A binder for this thioredoxin family protein from Streptomyces has to meet several kinds of chemistry on one surface. The site combines an exposed tryptophan, helical segments in which acidic and nonpolar side chains lie close together, and loops with accessible backbone. Covering the nonpolar groups is generally favorable, but any polar group that loses its water in the process needs a new partner.

The target sequence is: MPEMITVTDADFEKVLRQDGSGKPVLVYFWADWAGPCQHFTPIVKEIAEARHDIVVAGAHADDNPKAVEQFGVRGIPTVLLFEGGQRVGGLNGAVPKKEIERLLPQQ

The starting design, a minibinder of 94 residues, is: MIKISSFKDKDGNTLYAVVEQEGDKINVAVYDEDGNLLGSKEEPVPKEGSVLVNAIFVGADDDDYTVFAYQLDPDDELNTDAKLKTVKIPKLNQ

In silico complex, binder last:
């Protein structure tokens, strides 16, 4: 079963490229100190387990300050969707699961 | 509340950002390893009751140090996120 992988600033671009597999990458910016992540992280993990056609990557905000700046993250949690290394969508805050599903490509 | 974050500059020196919230203000001060003040900035909080929950020393250029401050909005009853504020701290002339 696919699971959420971990990304840091050191390997962020490598994760976005996904060795050319063509899979979209959903990056979940989170932190222990951001309370909404307590209930939002399980939702993101459910998506990672259910969607084999995408990569889901967890980016702790403390380990990804360059990515936070580069991609204009305005708060934690945030999810961003990447295709071919480019940001193509995103949602701010702990949104309902259905909003994340609307962001993702149709299966 | 006080948060301390370190950053290694281009010359390999470790610098420290000390970020303290006092009421409606956030004070950011940057020090070298010897405790010398290298810059400081006072920032207002976005609104009364905002709470600093973390700070990250992100970088420095020729003119400024950069710190991310994350704050809770007291009026966000749904508690949807911790808001990012970027603080630029001018370097002191030595």
């Amino acid at each position: 079963m696919p699971e959420m992988i971990t990304v840091t600033d050191a390997d962020f671009e490598k994760v976005l490229r996904q060795d050319g597999s063509g899979k979209p990458v959903l990056v979940y910016f989170w932190a222990d100190w951001a309370g909404p992540c307590q209930h939002f992280t399980p939702i993101v993990k459910e998506i990672a387990e259910a969607r084999h056609d995408i990569v889901v990557a967890g980016a702790h905000a403390d380990d990804n300050p360059k990515a936070v700046e580069q991609f204009g993250v305005r708060g934690i949690p945030t999810v961003l969707l990447f295709e071919g290394g480019q940001r193509v969508g995103g949602l701010n805050g702990a949104v309902p699961k259905k909003e994340i599903e609307r962001l993702l490509p149709q299966q | 509340m006080i948060k301390i974050s370190s950053f290694k500059d281009k010359d390999g020196n470790t610098l420290y950002a000390v970020v303290e919230q006092e009421g409606d203000k956030i004070n950011v001060a940057v020090y070298d390893e010897d405790g010398n003040l290298l810059g400081s900035k006072e920032e207002p909080v976005p609104k009364e009751g905002s709470v600093l929950v973390n700070a990250i020393f992100v970088g420095a250029d020729d003119d400024d140090y950069t710190v991310f401050a994350y704050q809770l909005d007291p009026d966000d009853e749904l508690n949807t996120d911790a808001k990012l504020k970027t603080v630029k701290i001018p370097k002191l002339n030595q």

All structures and outcomes here are computed, and none has been tested by experiment. Mutations always refer to the binder, and each mutant is built on and compared with the running best, initially the starting design.

## Mutant 1: N54W+F68Y

N54W+F68Y is predicted to be very harmful. In the starting binder, strand residue Asn54 touches target Trp33 and hydrogen-bonds to target Asp62, while Phe68, on the next strand, rests against target Pro65, Val68 and Glu69. The mutant cannot be placed reliably on the target, and the effects of its two enlarged side chains cannot be separated.

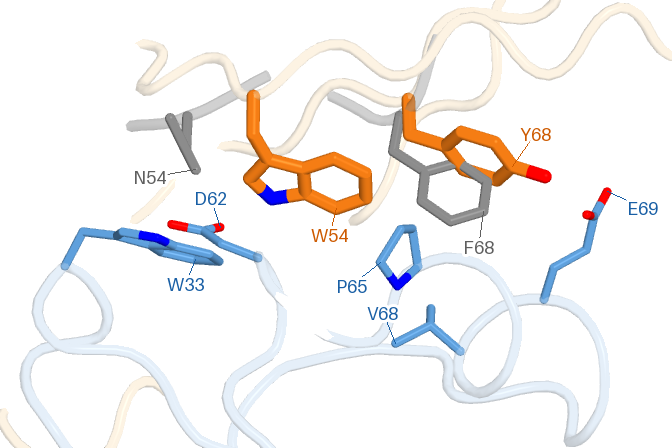
N54W+F68Y is laid onto the earlier pose near target Trp33, Asp62 and Pro65, with old side chains gray, new ones orange and target residues blue. The close-ups each come from a single predicted structure, whose polar contacts are dashed; the description keeps to bonds found in a majority of the models.

## Mutant 2: I56R+T86M

I56R+T86M comes out far ahead and becomes the running best. On binder strand 5, Ile56 offers only hydrocarbon to target Asp62, whereas Arg56 keeps the contact and adds a salt bridge. On strand 7, Met86 reaches target Glu69, where Thr86 has no lasting partner. Nearby, binder Tyr70 gains a hydrogen bond to target Asp62, and binder Phe68 exchanges target Glu69 for Ala61. Charge pairing and added packing plausibly both contribute, although neither mutation is tested alone.

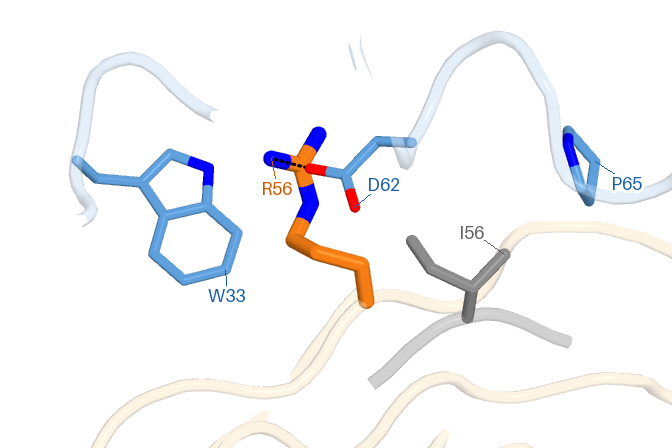
I56R is shown with target Trp33, Asp62 and Pro65.

## Mutant 3: V51K

By the score, V51K is inferior. Neither valine nor lysine at this strand 5 position holds a contact with the target, yet binder Asn79 loses target Pro36, and binder Asp81 loses its hydrogen bond to the backbone of target Ile76. The cost therefore appears to be indirect.

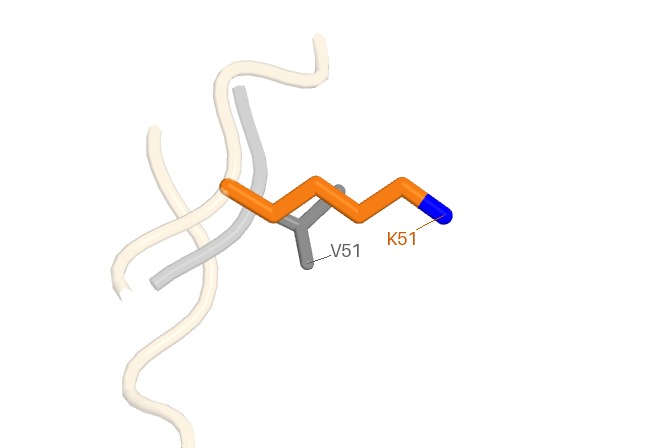
V51K is shown with no target residue near enough to draw.

## Mutant 4: K88I

K88I falls far behind in the prediction. Lys88, on binder strand 7, forms a salt bridge with target Glu69, and the mutant has no dependable bound arrangement. A short, nonpolar side chain presumably leaves that carboxylate without a partner.

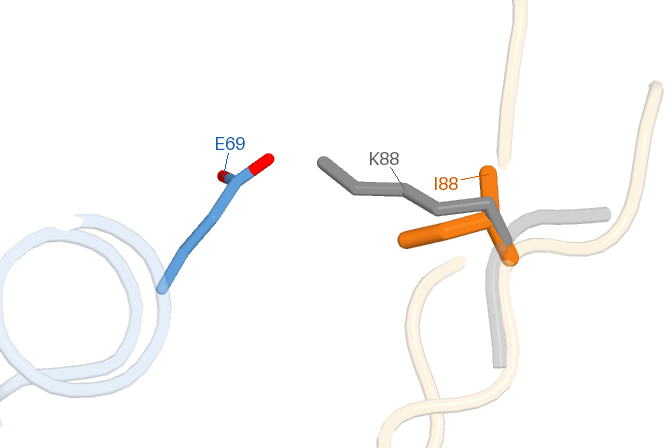
K88I is shown with target Glu69.

## Mutant 5: D81M

D81M is far superior by the score and is carried forward. In the binder loop, Asp81 hydrogen-bonds to target Asn92 and the backbone of target Ile76, and touches target Gly93. Met81 gives up those bonds and lies across target Gly75, Ile76 and Gly93. Glycines leave the backbone exposed, and a longer side chain probably covers such a surface better.

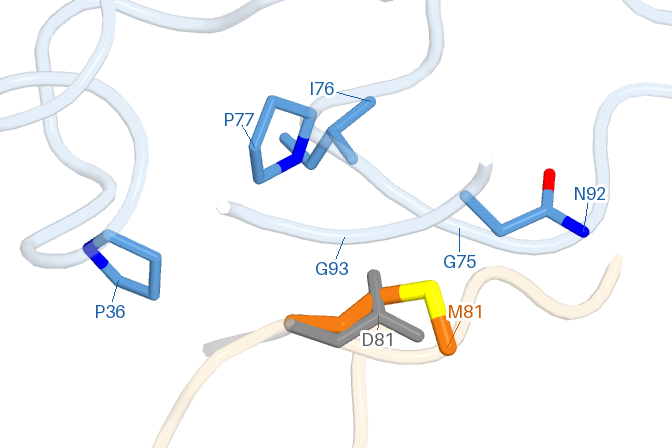
D81M is shown with target Gly75, Ile76, Asn92 and Gly93.

## Mutant 6: M81E

M81E is predicted to be harmless but brings no gain, so the binder keeps Met81. Glutamate still covers target Gly75 and Gly93, although it loses Ile76. Since it carries the same charge as aspartate, the earlier improvement seems to reflect reach more than removal of charge.

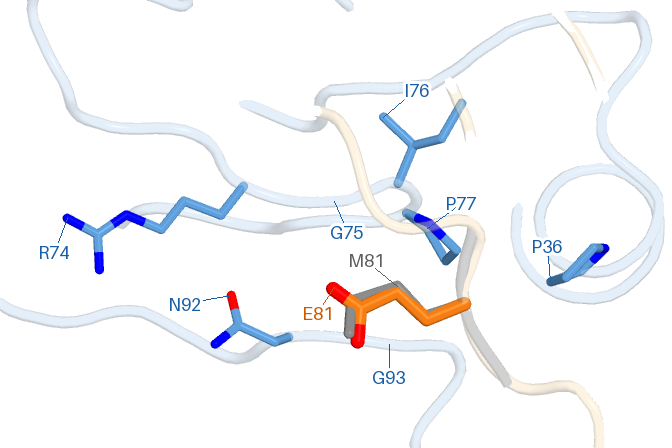
M81E is shown with target Gly75, Ile76 and Gly93.

## Mutant 7: F68V

The prediction puts F68V far behind. Binder Phe68 spans target Ala61, Asp62, Pro65 and Val68, whereas valine makes no persistent contact and is probably too short for this helical patch. Binder Tyr70 also loses its hold on target Asp62, and new contacts from binder Leu84 to target Val73 and Gly75 do not compensate.

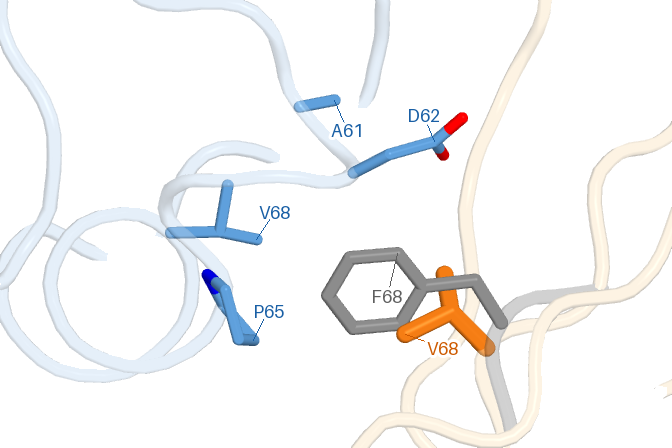
F68V is shown with target Ala61, Asp62, Pro65 and Val68.

## Mutant 8: K88R

K88R comes out level with the running best and is not retained. Arginine reproduces the salt bridge from lysine to target Glu69, suggesting that either long, cationic side chain serves.

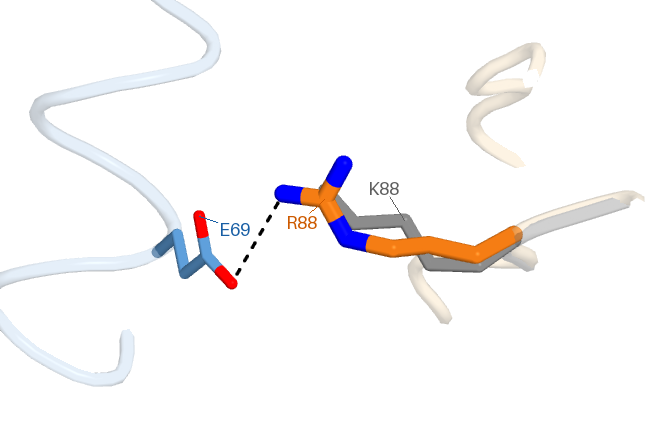
K88R is shown with target Glu69.

## Mutant 9: N54M+F68Y

N54M+F68Y is markedly inferior by the score. Binder Met54 touches target Trp33 as asparagine does, but binder Tyr68 keeps only target Pro65 and Val68, losing Ala61 and Asp62. Binder Val58 and Tyr70 also disengage from target Asp62. The added hydroxyl may displace the ring, which would fit mutant 1, but both mutants also alter position 54.

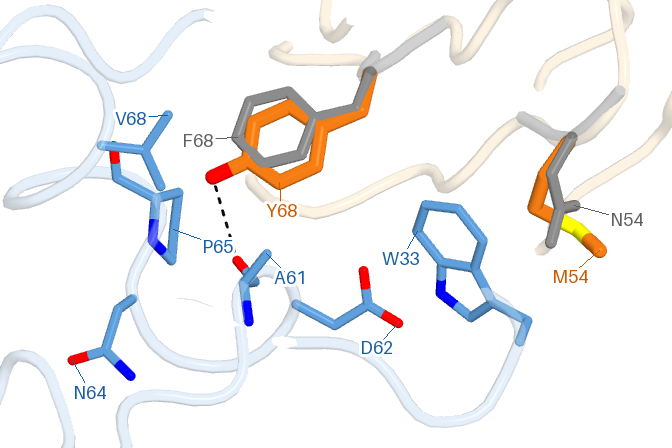
N54M+F68Y is shown with target Trp33, Ala61, Asp62, Pro65 and Val68.

## Mutant 10: M81A+L84E

M81A+L84E is predicted to be severely harmful. In the running best, Met81 covers the target glycines, while Leu84 on strand 7 contacts target Val68 and Arg74 and pairs with the Arg74 backbone. No trustworthy complex emerges for the mutant. Lost reach at position 81, a charge beside target Val68, or both could be responsible.

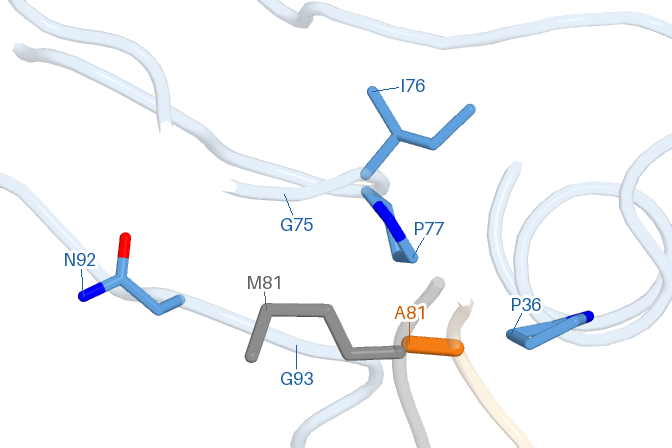
M81A is laid onto the earlier pose near target Gly75, Ile76 and Gly93.

## Mutant 11: M81V+M86R

M81V+M86R comes out behind. Binder Val81 keeps the partners of methionine, and binder Arg86 replaces packing against target Glu69 with a salt bridge, adding hydrogen bonds to the backbone of target Val68 and Val73. However, binder Val58, Phe68 and Tyr70 each lose an interaction with target Asp62, which may outweigh the new bonds.

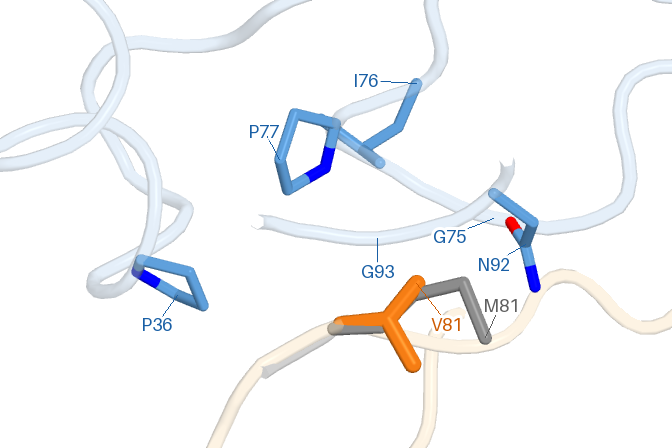
M81V is shown with target Gly75, Ile76 and Gly93.

## Mutant 12: Q71F+A82L

Q71F+A82L is predicted to be helpful, and both mutations enter the running best. In the binder loop, Leu82 preserves the backbone hydrogen bond from alanine to target Ile76 and extends onto the nonpolar rings of target Trp33 and Pro36. Position 71 on binder strand 6 has no stable target contact before or after. The leucine is thus the likelier cause, although no mutant isolates it.

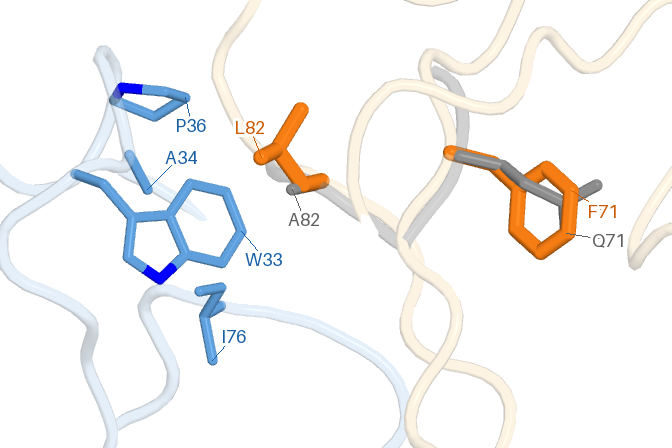
Q71F+A82L is shown with target Trp33, Ala34, Pro36 and Ile76.

## Mutant 13: L84W

By the score, L84W is far inferior. Tryptophan keeps the contacts of leucine, adds target Ala61, Val73, Gly75 and Ile76, and hydrogen-bonds to the Val73 backbone. Meanwhile binder Phe68 loses target Ala61 and Asp62, and binder Tyr70 loses its hydrogen bond. The bulky indole appears to gain its contacts at the expense of its neighbors.

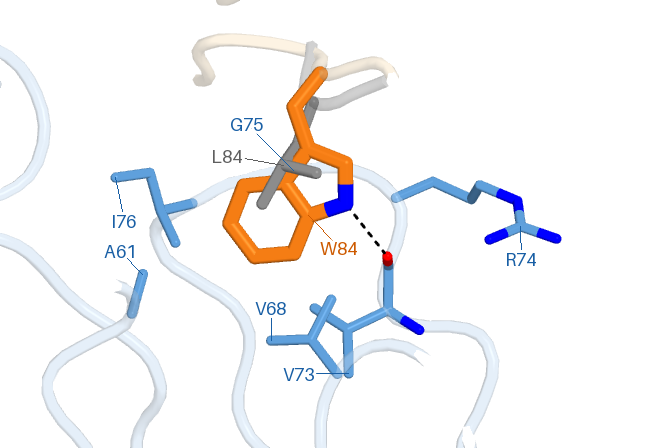
L84W is shown with target Ala61, Val68, Val73 and Arg74.

## Mutant 14: Y70R+T80Y

Y70R+T80Y ends up far behind in the prediction. Binder Tyr70 normally lies against target Trp33, Asp62 and Ile76, and binder loop residue Thr80 pairs its backbone with target Ala94. The mutant's placement is too uncertain to interpret. Loss of the central aromatic ring is a plausible cause, but so is the added bulk in the loop.

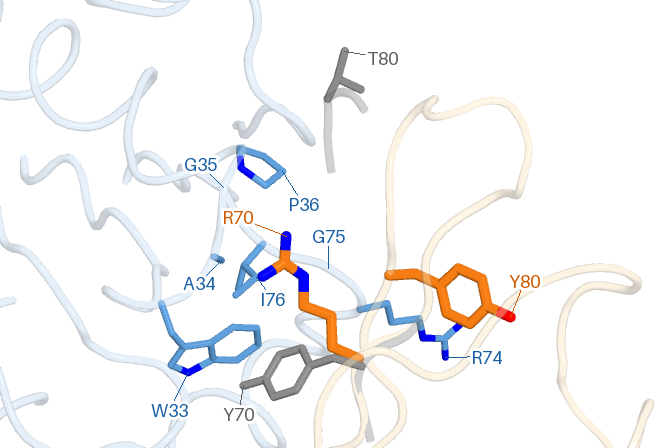
Y70R+T80Y is laid onto the earlier pose near target Trp33, Pro36 and Ile76.

## Mutant 15: K88Y

K88Y is predicted to be harmless, and the running best keeps lysine. Tyrosine replaces the salt bridge to target Glu69 with a hydrogen bond, while binder Met86 gains target Val68. Taken with K88I and K88R, this suggests that the position needs a polar group that reaches the carboxylate, whether charged or not.

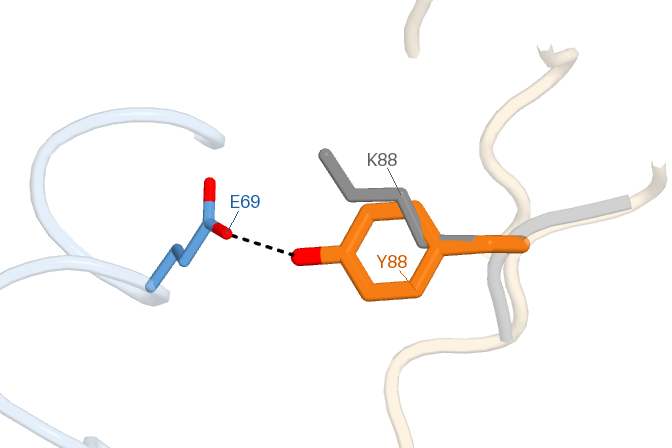
K88Y is shown with target Glu69.

## Mutant 16: L72Q

The score is essentially unchanged by L72Q, which is set aside. Neither side chain at this strand 6 position engages the target consistently, which may explain the tolerance.

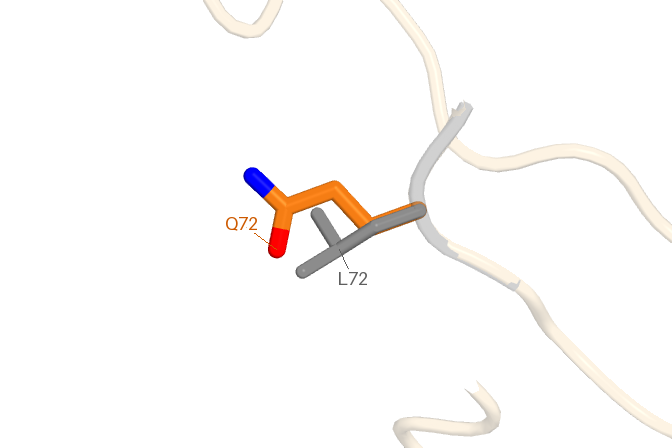
L72Q is shown with no target residue near enough to draw.

## Mutant 17: M81W

M81W comes out about even, so methionine stays. Binder Met81 at this stage touches target Gly75, Ile76, Asn92 and Gly93, and tryptophan retains all but Ile76. This surface seems open enough to accept a large ring.

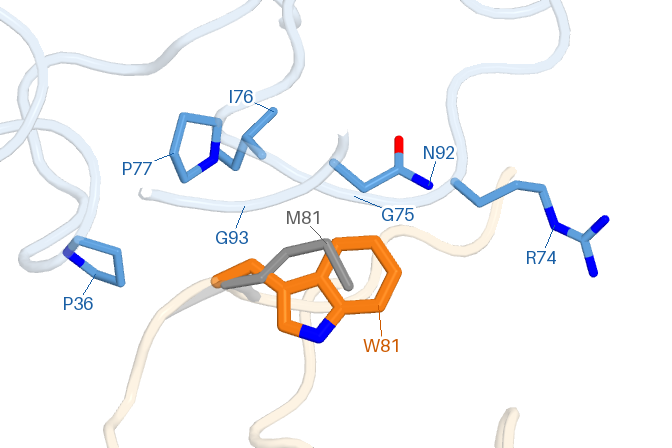
M81W is shown with target Gly75, Ile76, Asn92 and Gly93.

## Mutant 18: K83D+L84D

K83D+L84D is predicted to be strongly harmful. Binder residue 83 only grazes target Arg74 and Gly75 in either form. Binder Asp84 keeps the backbone pairing with target Arg74 and gains a hydrogen bond to the Gly75 backbone, but loses target Val68. Binder Phe68 and Tyr70 suffer the same losses as with L84W. A carboxylate probably substitutes poorly for leucine, although the charge reversal at 83 may contribute.

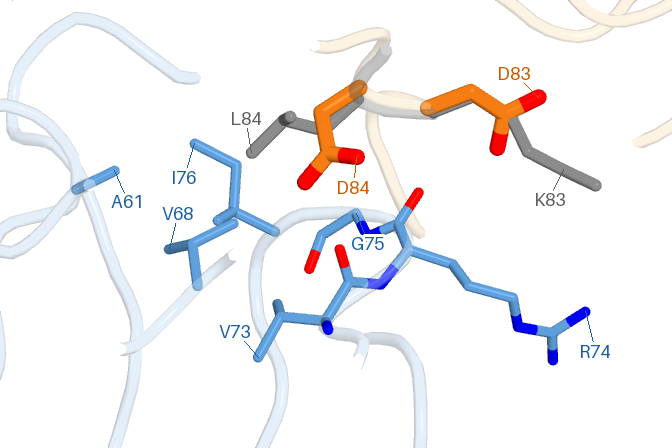
K83D+L84D is shown with target Val68, Arg74 and Gly75.

## Mutant 19: F68L+M81F

F68L+M81F roughly ties with the running best and is not adopted. Binder Leu68 only brushes target Ala61 and Asp62, giving up the broad contact of phenylalanine. Binder Phe81 keeps the partners of methionine and adds target Arg74, against which binder Leu84 no longer packs, while binder Met86 gains target Val68. Leucine may be adequate where valine is not, or these gains may offset its loss.

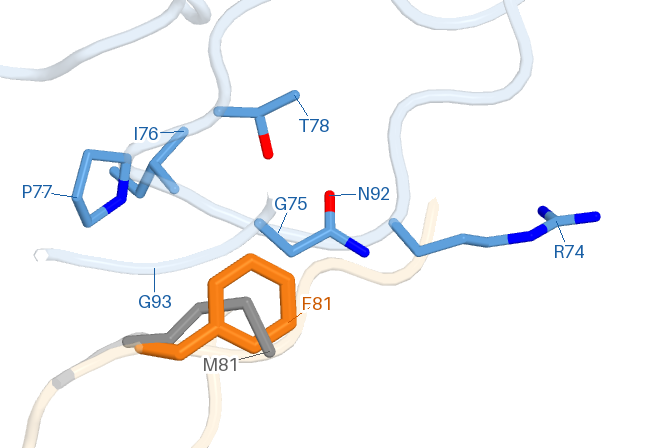
M81F is shown with target Arg74, Gly75, Ile76, Asn92 and Gly93.

## Requirements of the site

The best design overall is mutant 12, which carries I56R+Q71F+D81M+A82L+T86M. It is far superior to the start by the score, and its interface is predicted with confidence.

Its sequence is: MIKISSFKDKDGNTLYAVVEQEGDKINVAVYDEDGNLLGSKEEPVPKEGSVLVNARFVGADDDDYTVFAYFLDPDDELNTMLKLKMVKIPKLNQ

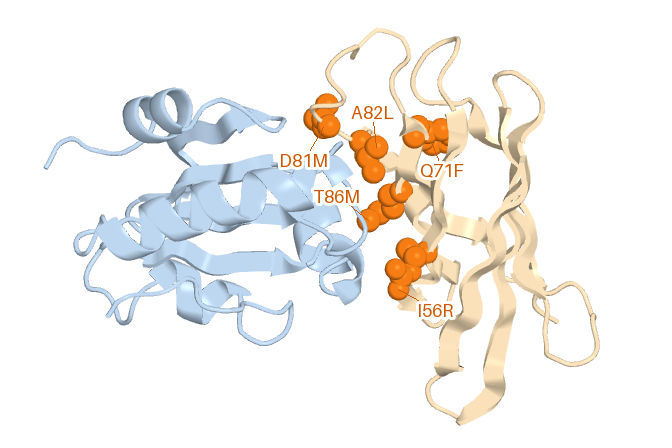
The final complex is shown with the target pale blue, the binder pale orange and the side chains that differ from the start as orange spheres.

The predictions favor a nonpolar center of closely matched size. Binder Phe68 covers the target helix around Pro65, binder Tyr70 links target Trp33, Asp62 and Ile76, and binder Leu84 meets target Val68 and Arg74. Every mutant seen to lose the hydrogen bond from Tyr70 to Asp62 comes out behind. Around this center, the target's acids are best served by long side chains with polar ends: arginine at binder position 56 for Asp62, and lysine, arginine or tyrosine at 88 for Glu69, with Met86 packed alongside.

Binder residues 80, 82 and 84 pair their backbones with target Ala94, Ile76 and Arg74. Here the favored design has leucine at 82, against target Trp33 and Pro36, and a side chain at 81 long enough to cover the target glycines, where methionine, glutamate and tryptophan fare alike.

On the binder, the predictions disfavor valine at 68, tryptophan at 84, isoleucine at 88 and lysine at 51. Acids at 84, tyrosine at 68 and arginine at 70 are also suspect, although each appears only in paired mutations. Additional contacts seem to help only when they leave the central packing intact.